The target is an ArsR family transcriptional regulator from Ignavigranum ruoffiae.

Target sequence: MQVVDLLKVLADDTRLRVLMLLRDQPLCVSQIQKILDLPQSTLSKHLAKLREAQLVKPQKDGKFVKYHLVHHYLVNVLLYDIYYEGKEEIFDQDRAAIVDFEDMLTACQECLAHEKTSSH

Starting minibinder sequence: GKHVSEAELAEAVVAHPAFRGFDPDDVRDTVGVMFEALGMENGDVPESETDEEIAEFFVDVFEQNFPPSLMTDEVKQALRDIIRRFLNQ

All structures and binding changes described here are computed from predicted complexes, and none has been measured.

## Variant 1: Q64H

With Q64H, in binder helix 3, the modelled interaction gets weaker than in the starting design, which remains the baseline. The glutamine hydrogen-bonds to the backbone of target K63, while its own backbone bonds to target Q40. Histidine keeps the contact with target F64 and adds target L112, but makes neither bond. The ring probably cannot place its polar atoms where the flexible amide does.

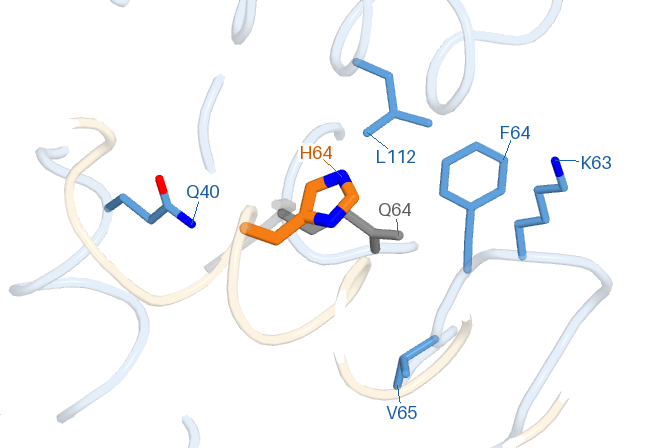
Q64H near target Q40, K63, F64 and L112, with the old side chain in gray, the new one in orange and target residues in blue. Here and below, any dashes link polar atoms that lie close in one sampled model; only those that persist from model to model count as bonds in the text.

## Variant 2: E36W

E36W, in binder helix 2, is expected to give a much weaker binder. The glutamate lies against target R51 and P58 and forms a salt bridge with the arginine. Tryptophan touches both and also reaches target K57, but it carries no charge. The added surface apparently does not make up for the lost ion pair.

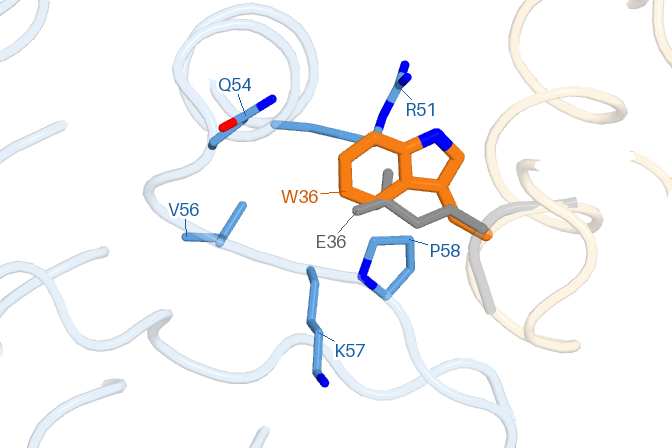
E36W beside target R51, K57 and P58.

## Variant 3: V33L

The modelled interaction weakens with V33L, also in helix 2. Valine sits against target R51, P58 and V65, whereas leucine trades V65 for target Y67. Binder D29 also loses its salt bridge to target R51. The longer side chain may fit this site poorly enough to disturb the arginine.

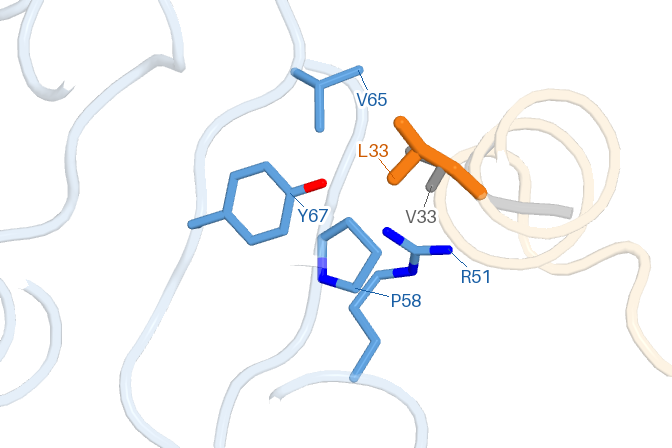
V33L among target R51, P58, V65 and Y67.

## Variant 4: E41D/Q64I/N65Q

E41D/Q64I/N65Q is expected to be a weaker binder. In a binder loop, the shorter D41 loses the salt bridge that glutamate makes with target K57. In helix 3, I64 gives up the glutamine's hydrogen bonds and its contact with target F64, and binder V61 leaves target V65. Binder Q65 does gain hydrogen bonds to target Q40 and S44, but the individual effects cannot be separated.

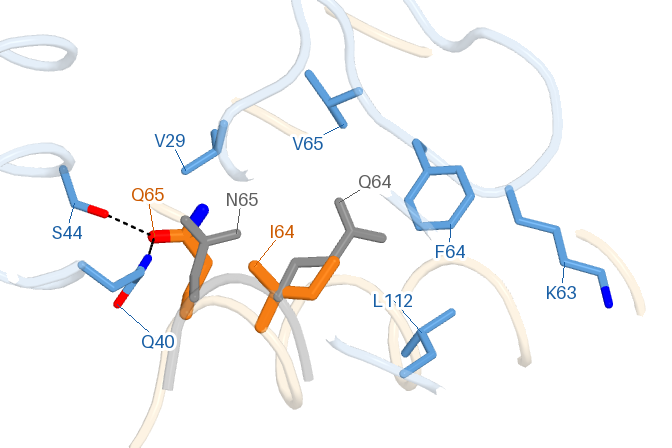
Q64I and N65Q near target Q40, S44, K63 and F64.

## Variant 5: F66Q

F66Q, in the binder loop after helix 3, makes the modelled interaction stronger. Both side chains only graze target Q40, so direct contacts do not explain the gain. Elsewhere, binder Q64 adds a hydrogen bond to the backbone of target V65 and binder E36 reaches target K57, while binder A37 and V61 lose touch with target V65. The replacement may act by letting helix 3 settle differently. This variant becomes the baseline.

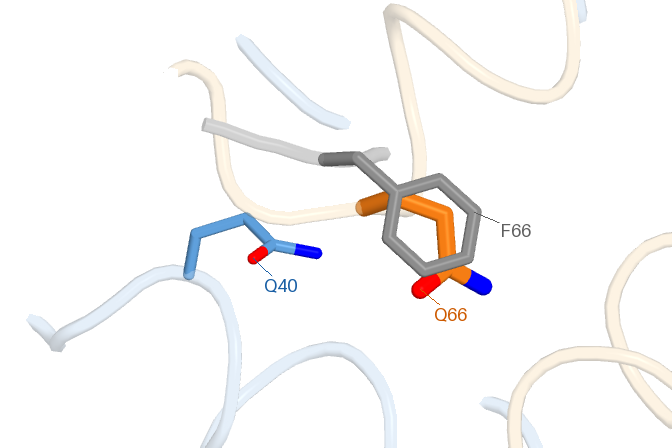
F66Q next to target Q40.

## Variant 6: P68A

With P68A, the modelled interaction is essentially unchanged. The loop proline has no consistent target contact, and alanine at most brushes target Q40. A new hydrogen bond from the backbone of binder E63 to target Q40 brings no clear benefit, and the baseline is kept.

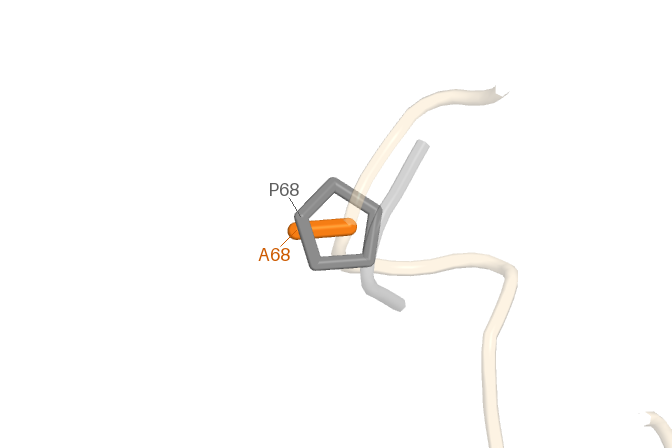
P68A, with no target residue close enough to be drawn.

## Variant 7: E6Q

E6Q is expected to bind about as well as the baseline. Neither residue at this helix 1 position engages the target, which probably explains why removing the charge matters little. Binder D60 gains contact with target K63, and binder E63 again bonds to target Q40. The replacement is not carried forward at this point.

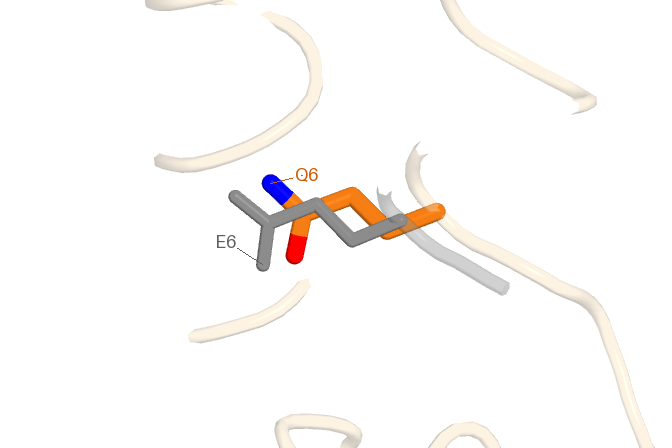
E6Q, with no target residue near enough to appear.

## Variant 8: F58L

The modelled interaction gets much weaker with F58L. Neither side chain at this helix 3 position contacts the target consistently, yet binder Q64 loses its hydrogen bonds to the backbone of target K63 and V65. Binder D60 also comes near the like-charged target E115, while binder A37 and V61 regain target V65. The phenylalanine plausibly supports the binder's own fold, and a smaller residue may let helix 3 shift.

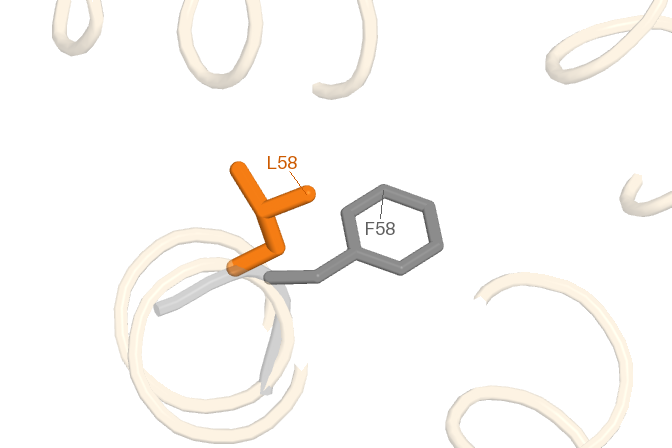
F58L, with no target residue within drawing range.

## Variant 9: N65R

N65R, in helix 3, is expected to produce a much weaker binder. Arginine keeps the asparagine's main-chain hydrogen bond to target Q40 and adds a bond to target Y67. However, binder Q64 loses its bond to the backbone of target V65, and binder D26 loses its salt bridge to target K45. Accommodating the long cationic side chain may displace better interactions.

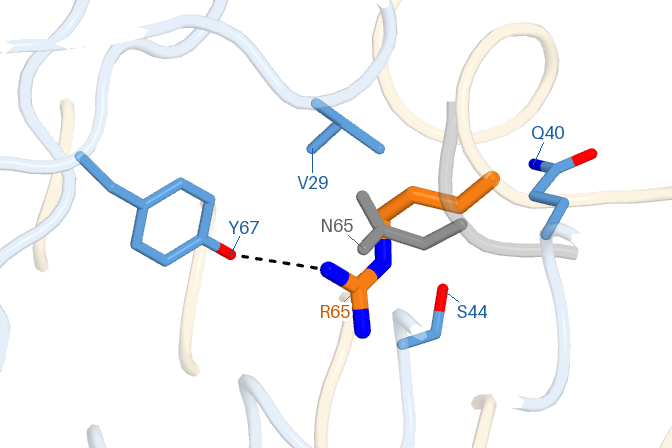
N65R near target V29, Q40, S44 and Y67.

## Variant 10: F57I/D60E/N65S

Combining F57I/D60E/N65S, all in helix 3, weakens the modelled interaction. Binder F57 spans target K60, K63 and V65, whereas isoleucine retains only K60. Binder E60 reaches target L112, and the main-chain hydrogen bond at binder position 65 moves from target Q40 to S44. Binder Q64 also loses its bond to target K63. The missing aromatic surface is a plausible cause, although this variant does not isolate it.

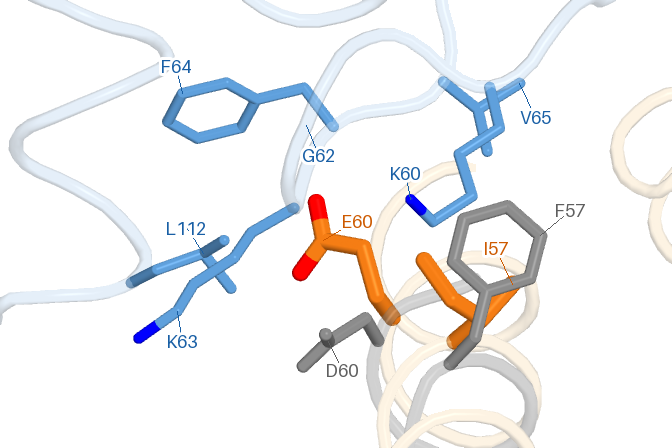
F57I and D60E near target K60, K63, V65 and L112.

## Variant 11: E36D

E36D leaves the modelled interaction about the same, and the baseline stands. Aspartate preserves the salt bridge to target R51 and the contact with target P58, although it no longer lies along R51 or reaches target K57. Together with E36W, this suggests that charge matters more here than surface area.

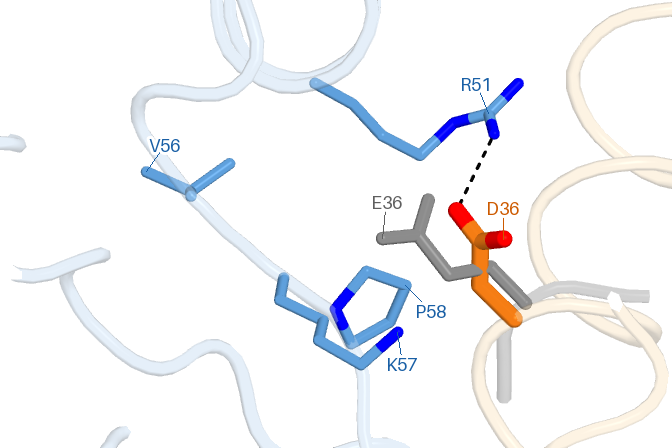
E36D beside target R51, K57 and P58.

## Variant 12: E36L/Q64N/P67N

E36L/Q64N/P67N is expected to be a much weaker binder. Binder L36 keeps only target P58 and cannot form the salt bridge to target R51. Binder N64, a methylene shorter than glutamine, makes no lasting target contact, and neither does the loop residue N67. Binder D26 also loses target K45, and binder D29 loses its contact with target A48 and its main-chain bond to R51. Both helices give up polar interactions, so no single replacement can be held responsible.

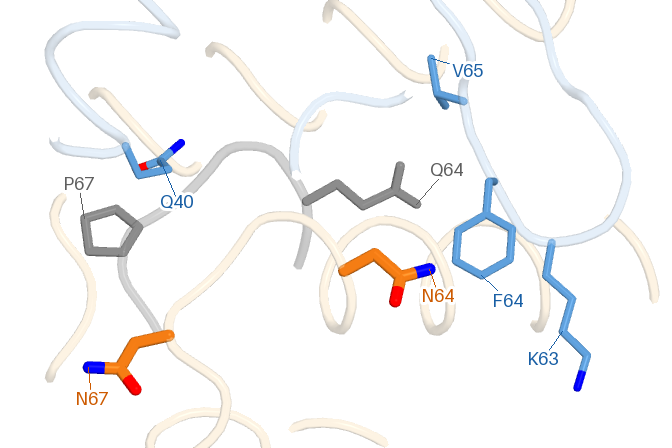
Q64N and P67N near target Q40, K63, F64 and V65.

## Variant 13: F57I

On its own, F57I makes the modelled interaction much weaker. Isoleucine again touches only target K60, and binder Q64 loses its bonds to the backbone of target K63 and V65. The flat ring probably covers the valine and the aliphatic parts of the lysines in a way that isoleucine cannot. The loss is greater than in variant 10, suggesting that D60E, N65S or both partly compensate there.

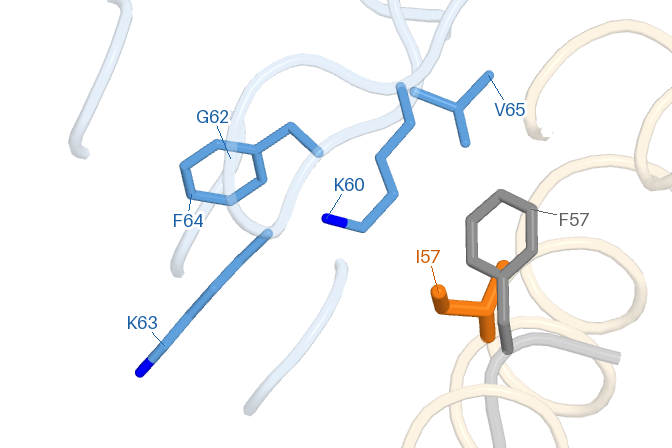
F57I against target K60, K63 and V65.

## Variant 14: E6Q/N65L/P68A

E6Q/N65L/P68A is expected to be a stronger binder. The main-chain hydrogen bond at binder position 65 switches from target Q40 to S44, while binder Q6 and A68 make no regular target contact. Binder D60 now meets target K63, and binder V61 returns to target V65. E6Q and P68A are each neutral alone, which points toward N65L, although a joint effect is not excluded. Leucine favors helices more than asparagine does and may steady helix 3. All three replacements enter the baseline.

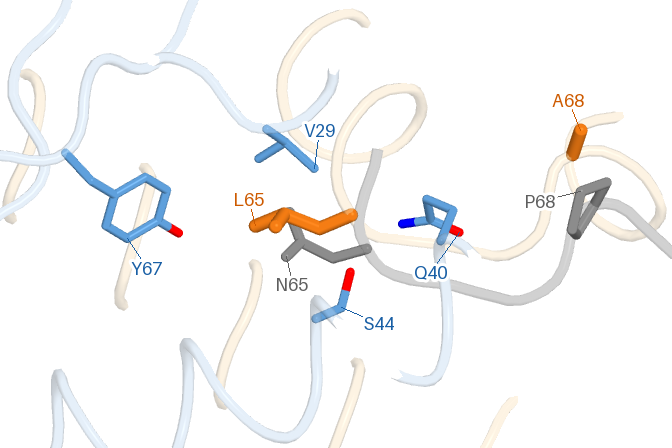
N65L and P68A, shown with target V29, Q40, S44 and Y67.

## Variant 15: V33D

With V33D, the modelled interaction gets weaker. Aspartate forms a salt bridge with target R51 and a hydrogen bond with target Y67, but abandons the valine's nonpolar contacts with target P58 and V65. Binder D29 loses its own salt bridge to R51, so the ion pair is effectively relocated, and binder A37 no longer rests against target K60. As with V33L, the result suggests that valine's compact nonpolar shape suits this site.

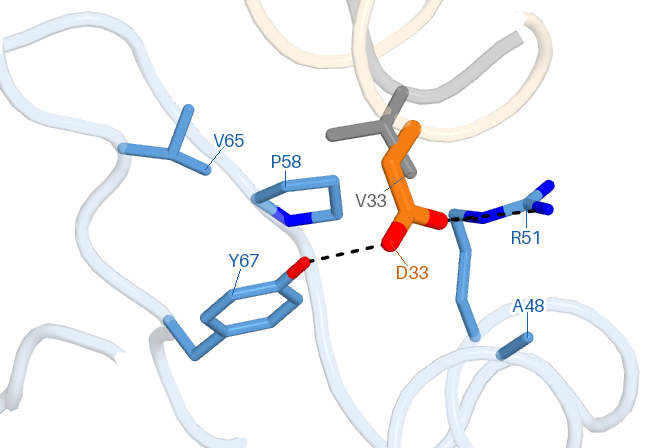
V33D among target R51, P58, V65 and Y67.

## Variant 16: A15N/L65N/Q66F

A15N/L65N/Q66F is expected to give a much weaker binder. Binder position 15, in helix 1, engages the target with neither residue, and the other replacements restore the starting residues. The main-chain bond at binder position 65 returns from target S44 to Q40, and binder F66 only skims Q40. Binder V33 loses target V65, and binder D29 loses target A48 and its main-chain bond to R51, although binder E41 regains its salt bridge to target K57. The outcome is consistent with undoing the earlier gains, but A15N may also contribute.

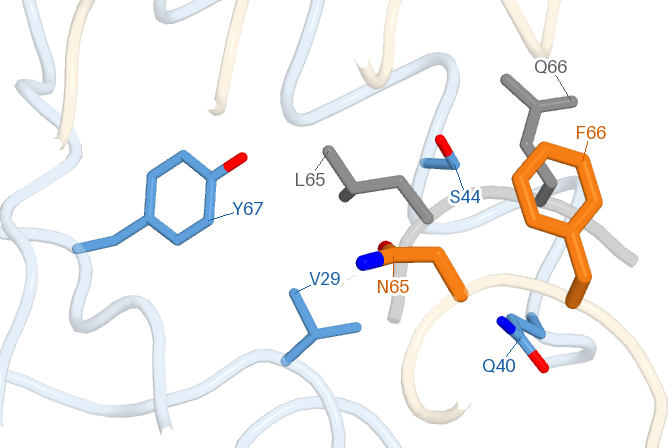
L65N and Q66F near target V29, Q40, S44 and Y67.

## Final design

The best design is variant 14, which carries E6Q/N65L/F66Q/P68A. It is expected to be a much stronger binder than the starting design, and its interface is predicted with confidence.

Final sequence: GKHVSQAELAEAVVAHPAFRGFDPDDVRDTVGVMFEALGMENGDVPESETDEEIAEFFVDVFEQLQPASLMTDEVKQALRDIIRRFLNQ

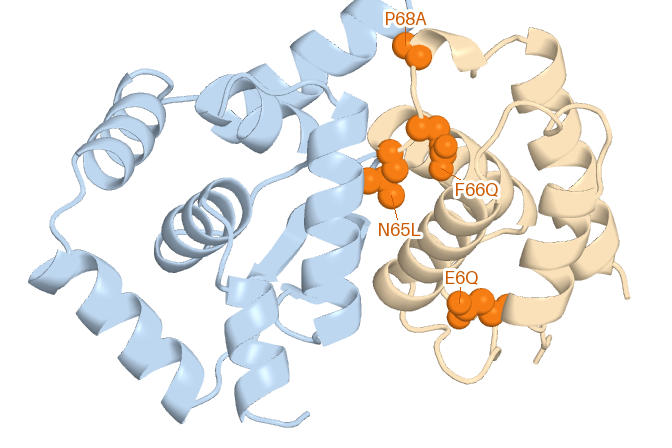
The whole final complex, with the target in pale blue, the binder in pale orange and the side chains that differ from the start as orange spheres.

## What the target favors

The predictions favor acidic binder residues facing the target's basic side chains. Binder D23 and D26 pair with target K45, D29 and E36 with target R51, E49 with target K60, and E63 with target K116. Position 36 accepts glutamate or aspartate, while the variants without its charge fare much worse.

Around target P58, K60 and V65, the models prefer closely fitting nonpolar residues: valine at binder position 33 and phenylalanine at 57, supported by A37, L38 and V61. Binder A37 also forms a main-chain hydrogen bond with target K60. Glutamine is preferred at binder position 64, where it reaches the backbone of target K63 and V65. Beside target Q40 and S44, the best design has leucine at binder position 65 and glutamine at 66, both of which probably act indirectly.

The predictions argue against enlarging or charging binder V33, replacing Q64, introducing arginine at 65, and exchanging F57 or F58 for smaller aliphatic residues, even though F58 has no lasting target contact. New contacts tend not to help when they displace the existing salt bridges or the hydrogen bonds to the target's backbone.